Client: The target is a DUF3168 domain-containing protein from Bacillota, and the binder is a 69-residue minibinder.

Target sequence: MGAVTQAIYDRLASDSVLAAMLAVYRGRPAIFTAPPPGDAPYPMIVTIGNVTDDPDDTKNSRGREVRRDIGCYTKATGSMADLEAVAERVRQLFHRATLAVDGYRVWLCEASGPVLGETDQTVYGLVVTVRLRMQEV

Starting design: SPAQVRLARRLFENLLERFRLSRRARRRAVRRANRAVRRFARLDLNDREAMLVLARAAKRFSRFLRRRS

The two are predicted to dock like this:
Amino acid sequence: MGAVTQAIYDRLASDSVLAAMLAVYRGRPAIFTAPPPGDAPYPMIVTIGNVTDDPDDTKNSRGREVRRDIGCYTKATGSMADLEAVAERVRQLFHRATLAVDGYRVWLCEASGPVLGETDQTVYGLVVTVRLRMQEV
Amino acid sequence: SPAQVRLARRLFENLLERFRLSRRARRRAVRRANRAVRRFARLDLNDREAMLVLARAAKRFSRFLRRRS
């Protein structure tokens, strides 16, 4: 699943429209593939791979179906509209995308959502889910 | 605001799409979601309040959908 995480990260990090909507952390758009550091600024994206969803999903010996959540977060003092714009850009980037995943031929890449993500008195979240169907090469 | 209401409707619709429901159960769920959006639309909320209300409403709707899927 490192290859899926890398493909998702690369697509997110290379999009200049999305980058303009995100905070900057150490000279890069605030996009995290592990729990963000305590000083990470908002708005941010968090997408952590789920190791347990790995290859046993397959309908045949070489095919896989993978789902990945992409969380979009802003401070409670931030704008709902700005957060929605981040989530919508993420959805657009992945819905029916051509996604390059090392070691796989990806024949389906769909995005769904957003739905409510983690939301409390300090942070609002929206989640886009990417569904991949792919075969080992 | 109209923007808040549009987002609420979208969130309920997207949540509904995550469940496999019979045609009858789906119609019932749609009616429930529409009522929830109308109730939300009558509130005059800032964005912080709106998101907290929506988070609670989404949890309730998810429980409803799970019982019917």

How does the binder sit?

Consultant: Its first helix lies against the target's Met80, Glu84 and the loop from Gly113 to Leu116. Its third helix meets the target's Met80, Thr119 to Gln121, and Tyr124. All structures and binding outcomes here are predicted from modeled complexes, not measured. Each step is compared with the working design, the best so far.

Client: What does p.Asp47Pro do? Binder Asp47 rests on target Met80 and hydrogen-bonds to its backbone.

Consultant: Predicted affinity is much lower. Proline only grazes target Tyr124, and binder Gln4 and Leu7 leave Met80. Proline cannot make that hydrogen bond and may distort the helix.

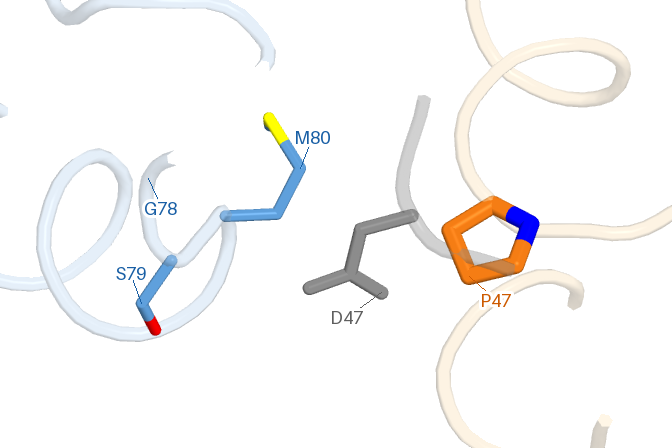
p.Asp47Pro beside target Ser79 and Met80, with the old side chain gray, the new one orange and target residues blue. Dashes in these pictures mark polar contacts in a single prediction; the text follows the consensus of the predictions, so the two can differ.

Client: And p.Arg10Ser + p.Arg18Val + p.Asp47Ser? Besides Asp47's contacts, Arg10 forms salt bridges with target Glu84 and Glu88, and Arg18 leans on target Val115.

Consultant: Predicted affinity falls sharply, and no reliable binding arrangement emerges. Losing the salt bridges may contribute, but the replacements cannot be judged separately.

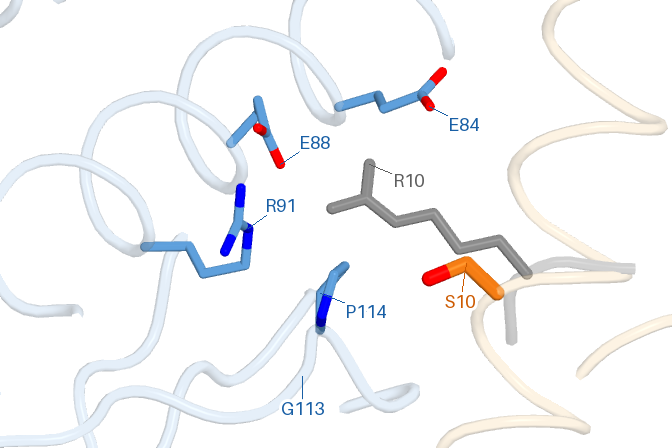
p.Arg10Ser near target Glu84, Glu88 and Arg91.

Client: What about p.Leu52Phe, where leucine lies against target Asp120 and Gln121?

Consultant: It gives much lower predicted affinity. Phenylalanine keeps no stable contact with the target, so the rigid ring probably fits this loop poorly.

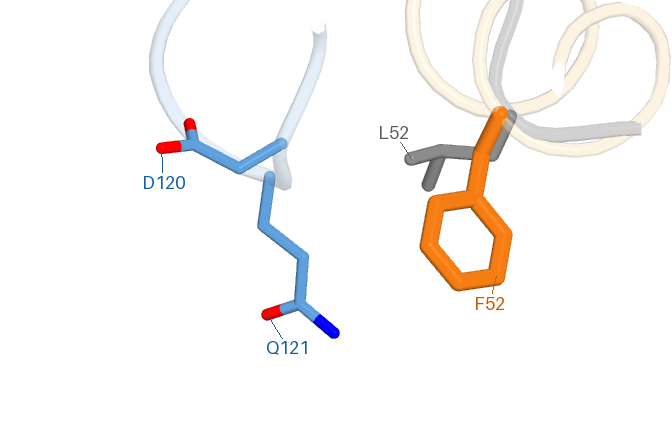
p.Leu52Phe beside target Asp120 and Gln121.

Client: Next is p.Asp47Leu + p.Arg48Met + p.Met51Asp. Asp47 meets target Met80, Arg48 meets target Tyr124, and Met51 touches both.

Consultant: Predicted affinity is far lower, and the binder's placement is uncertain. Burying aspartate's charge against methionine and tyrosine could be costly, though it is not tried alone.

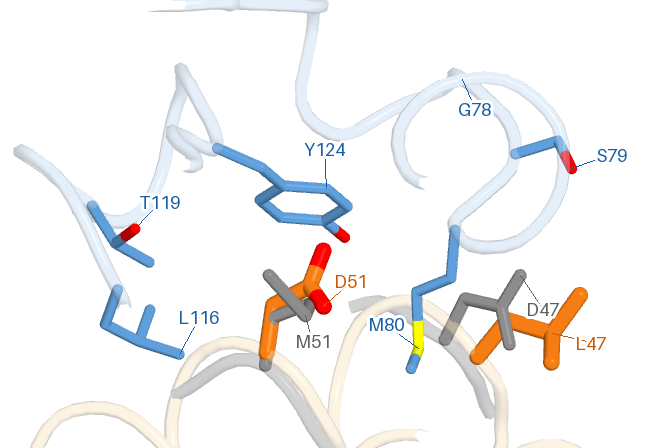
p.Met51Asp and p.Asp47Leu, laid onto the earlier design's pose, near target Met80 and Tyr124.

Client: How does p.Asn14Ser fare? Asn14 hydrogen-bonds to the backbone of target Gly113 and Pro114.

Consultant: Predicted affinity drops a long way. Serine keeps those bonds and still sits against Gly113, so the contacts do not explain the loss.

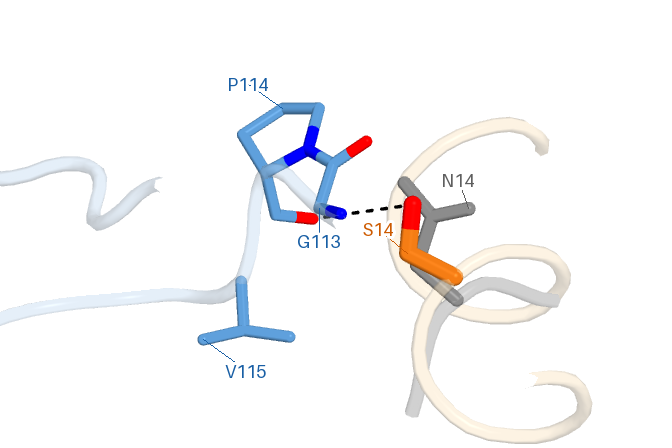
p.Asn14Ser beside target Gly113, Pro114 and Val115.

Client: And p.Asn14Met, at the same backbone contact?

Consultant: Predicted affinity is again much lower, with no dependable model of the complex. Taken with serine, this suggests the site needs both asparagine's size and its polar amide.

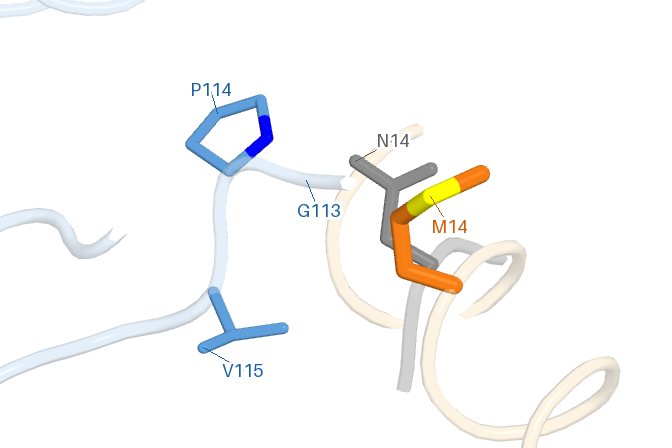
p.Asn14Met near target Gly113, Pro114 and Val115.

Client: What of p.Asp47Asn, replacing the aspartate bonded to target Met80?

Consultant: There is a large fall in predicted affinity. Asparagine still touches Met80 but loses the hydrogen bond, and binder Arg10 loses its salt bridge to target Glu84. Since the two side chains are similar in shape, aspartate's charge may matter.

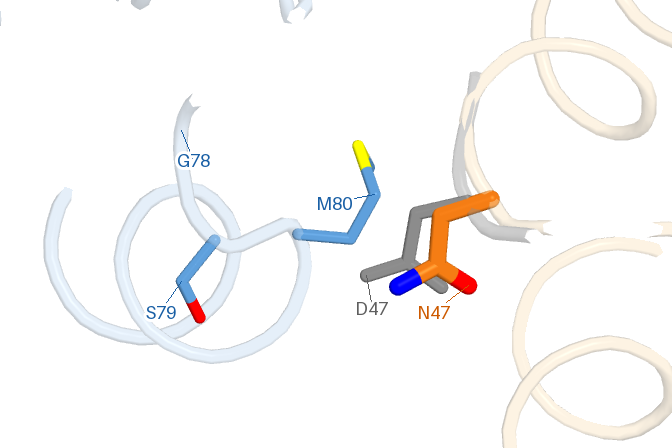
p.Asp47Asn beside target Gly78, Ser79 and Met80.

Client: And p.Asp47Thr, at that same Met80 contact?

Consultant: Predicted affinity is far lower, and the binder finds no convincing position. Threonine, like proline and asparagine, is uncharged, which fits a preference for a carboxylate here.

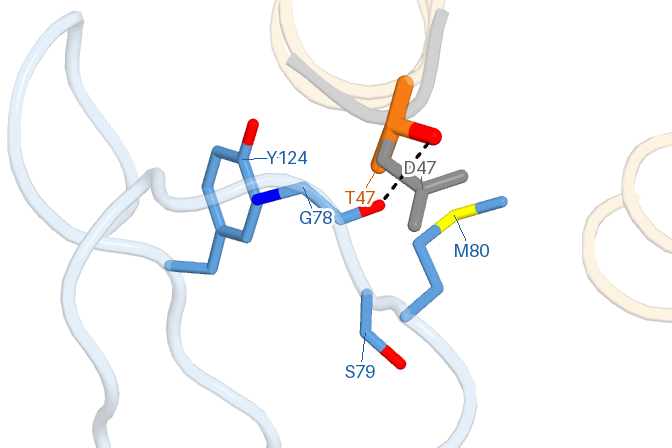
p.Asp47Thr near target Met80 and Tyr124.

Client: Consider p.Leu11Ile + p.Arg48Phe + p.Met51Phe. Leu11 covers target Val115 and Leu116, while Arg48 and Met51 meet target Tyr124.

Consultant: Predicted affinity comes out much lower. Ile11 keeps leucine's partners, Phe48 adds target Ala76 and Gln121, and Phe51 adds target Leu116 and Leu126. However, binder Leu52 leaves target Asp120, and binder Ala55 leaves target Thr119. The rings may push the helix off that loop, so extra contacts need not mean a better fit.

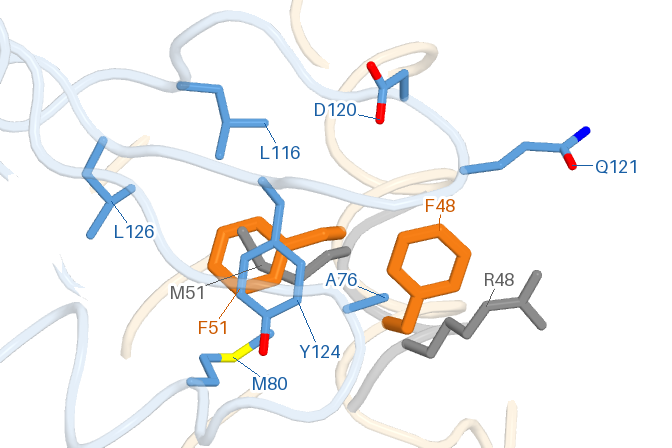
p.Met51Phe and p.Arg48Phe among target Met80, Leu116, Gln121 and Tyr124.

Client: What happens with p.Ala58Asn? The alanine has no lasting target contact.

Consultant: Predicted affinity is higher, and this becomes the working design. Asn58 reaches target Leu116, and binder Met51 gains target Thr119, so the longer side chain probably extends the interface. Some contacts go, including the Arg10 salt bridge to target Glu84 and Asp47's hydrogen bond, so that bond alone is unlikely to explain aspartate's value.

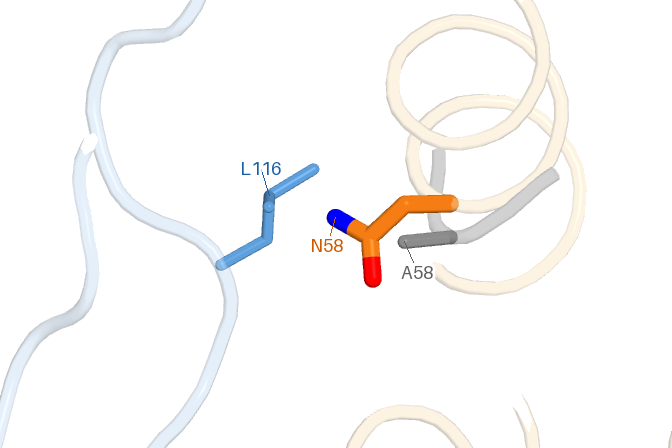
p.Ala58Asn beside target Leu116.

Client: What about p.Leu11Arg? Leu11 now touches target Pro114, Val115, Leu116 and Leu126.

Consultant: Predicted affinity is much lower, without a trustworthy binding arrangement. In this design, the charge may land among nonpolar residues with no partner to offset it.

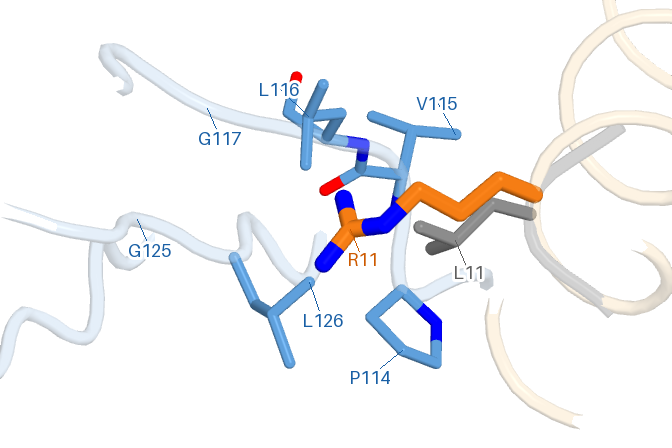
p.Leu11Arg, laid onto the earlier design's pose, near target Pro114, Val115, Leu116 and Leu126.

Client: And p.Leu7Ile + p.Asn14Asp + p.Arg48Met? Leu7 touches target Met80 and Glu84, Asn14 holds the target's loop backbone, and Arg48 hydrogen-bonds with target Gln121 and Tyr124.

Consultant: Predicted affinity drops steeply, and the placement is unresolved. Aspartate cannot donate hydrogen bonds as asparagine does, but either other replacement could also be responsible.

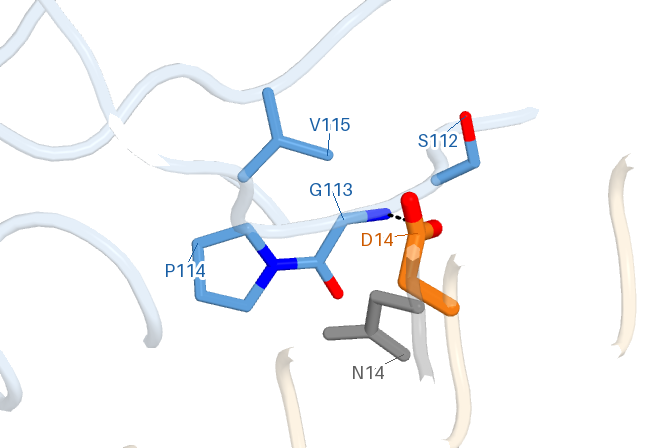
p.Asn14Asp near target Ser112, Gly113 and Pro114.

Client: How about p.Arg18Gln, where arginine rests on target Val115?

Consultant: Predicted affinity is about the same, and the working design stays. Glutamine only brushes target Val115 and Thr129, suggesting that arginine's contact contributes little.

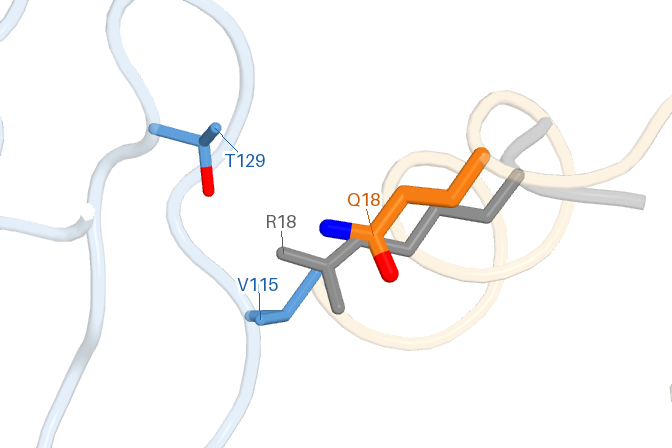
p.Arg18Gln near target Val115 and Thr129.

Client: Then p.Leu7Phe + p.Arg18Gln + p.Arg48His? The old residues meet the target at Met80 and Glu84, at Val115, and at Gln121 and Tyr124, respectively.

Consultant: Predicted affinity is higher, and all three are carried forward. Phe7 keeps leucine's partners and reaches target Leu126, which binder Leu11 releases. His48 hydrogen-bonds to Gln121 and Tyr124, while Gln18 stays marginal. Since glutamine alone changes little, the gain probably involves Phe7's wider packing, His48's bonds, or both.

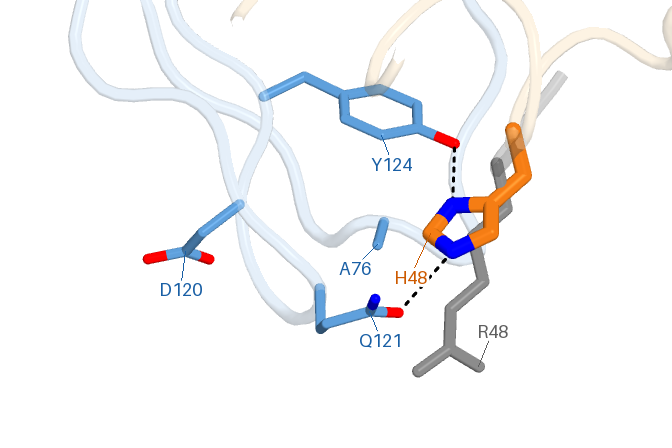
p.Arg48His beside target Asp120, Gln121 and Tyr124.

Client: What does p.Asn14Lys + p.His48Glu + p.Asn58His do? Asn14 bonds to target Gly113 and Pro114, His48 bonds to target Gln121 and Tyr124, and Asn58 touches target Leu116.

Consultant: Predicted affinity is far lower, and no clear complex forms in the models. Losing Asn14 is a plausible cause, given its single replacements, but is not isolated here.

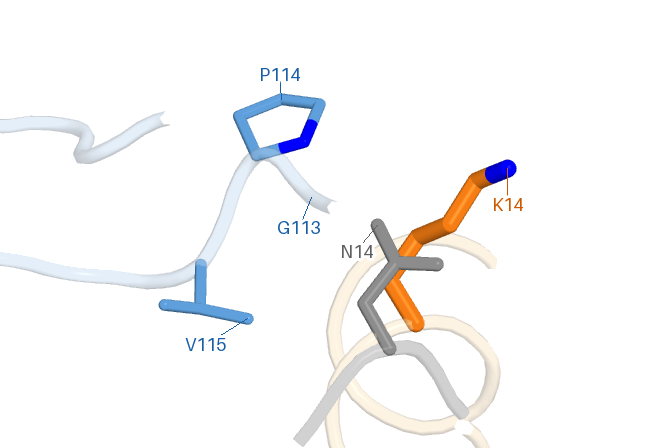
p.Asn14Lys near target Gly113, Pro114 and Val115.

Client: And p.Arg39Glu, in the binder's second helix, with no consistent target contact?

Consultant: Predicted affinity is essentially unchanged, so arginine stays. Glutamate also makes no lasting contact, which probably explains why reversing the charge is tolerated.

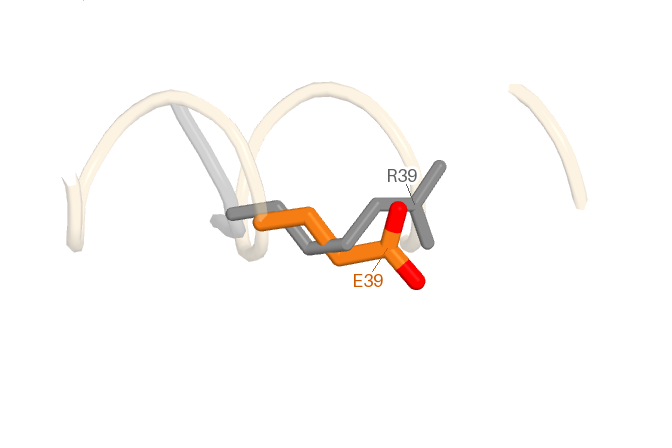
p.Arg39Glu, with no target residue close enough to draw.

Client: What about p.Leu11Arg in the present working design, where Leu11 touches target Val115 and Leu116?

Consultant: This time predicted affinity is higher, and the replacement is kept. Arg11 forms a salt bridge with target Glu84, hydrogen-bonds to the backbone of target Pro114, and lies along Val115, Leu116 and Leu126. Binder Arg10 loses target Glu88 but also moves clear of the like-charged target Arg91. The two backgrounds differ only by Phe7, Gln18 and His48. Perhaps neighboring Phe7 reshapes the site so that arginine's tip finds polar partners while its stem packs.

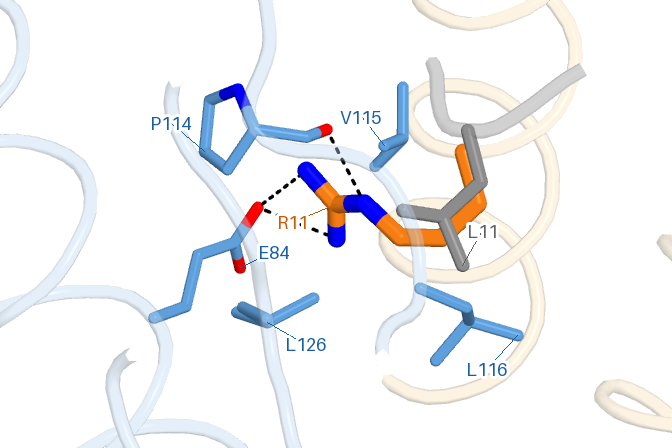
p.Leu11Arg among target Glu84, Pro114, Val115, Leu116 and Leu126.

Client: And p.Leu15Thr, where leucine sits against target Val115?

Consultant: Predicted affinity is lower, so leucine stays. Threonine scarcely reaches Val115. Although binder Gln4 regains target Met80, the shorter, more polar side chain probably gives up useful hydrophobic contact.

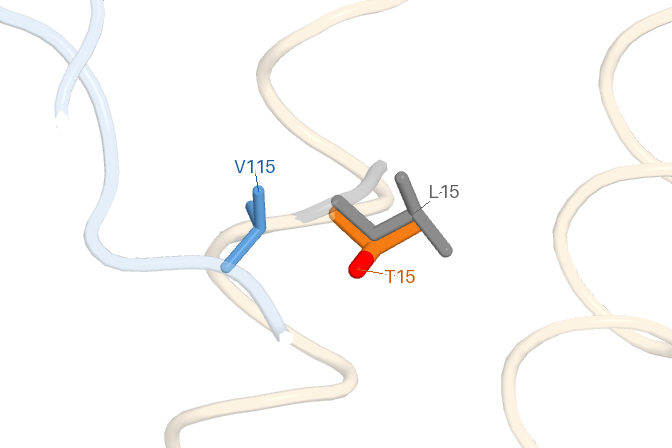
p.Leu15Thr beside target Val115.

Client: Which design is best overall?

Consultant: The one carrying p.Leu7Phe + p.Leu11Arg + p.Arg18Gln + p.Arg48His + p.Ala58Asn. Its predicted affinity is much higher than the starting design's, and its interface is modeled with confidence.

Final design: SPAQVRFARRRFENLLEQFRLSRRARRRAVRRANRAVRRFARLDLNDHEAMLVLARANKRFSRFLRRRS

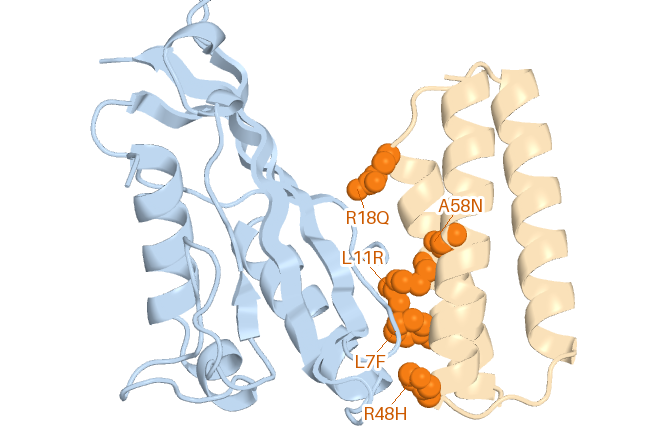
The whole final complex, with the target pale blue, the binder pale orange and side chains that differ from the start as orange spheres.

Client: So what does this target want from a binder?

Consultant: On the binder's first helix, the predictions favor Asn14 against the backbone of target Gly113 and Pro114, and a hydrophobic Leu15 on target Val115. They favor Phe7 across target Met80 and Leu126, with Arg10 and Arg11 pairing with target Glu84. Arg11 helps only in the design already carrying Phe7, Gln18 and His48.

On the third helix, they favor Asp47 beside target Met80 and a hydrogen-bonding His48 at target Gln121 and Tyr124, though His48 and Phe7 are only tried together. Flexible, nonpolar Met51 and Leu52 cover the target's Tyr124 and nearby loop, and Asn58 extends the contact to target Leu116.

Binder positions 18 and 39 tolerate some change. The predictions argue against replacing Asn14 or Asp47, even conservatively, against a short polar residue at 15 or phenylalanine at 52, and, less certainly, against a ring or negative charge at 51.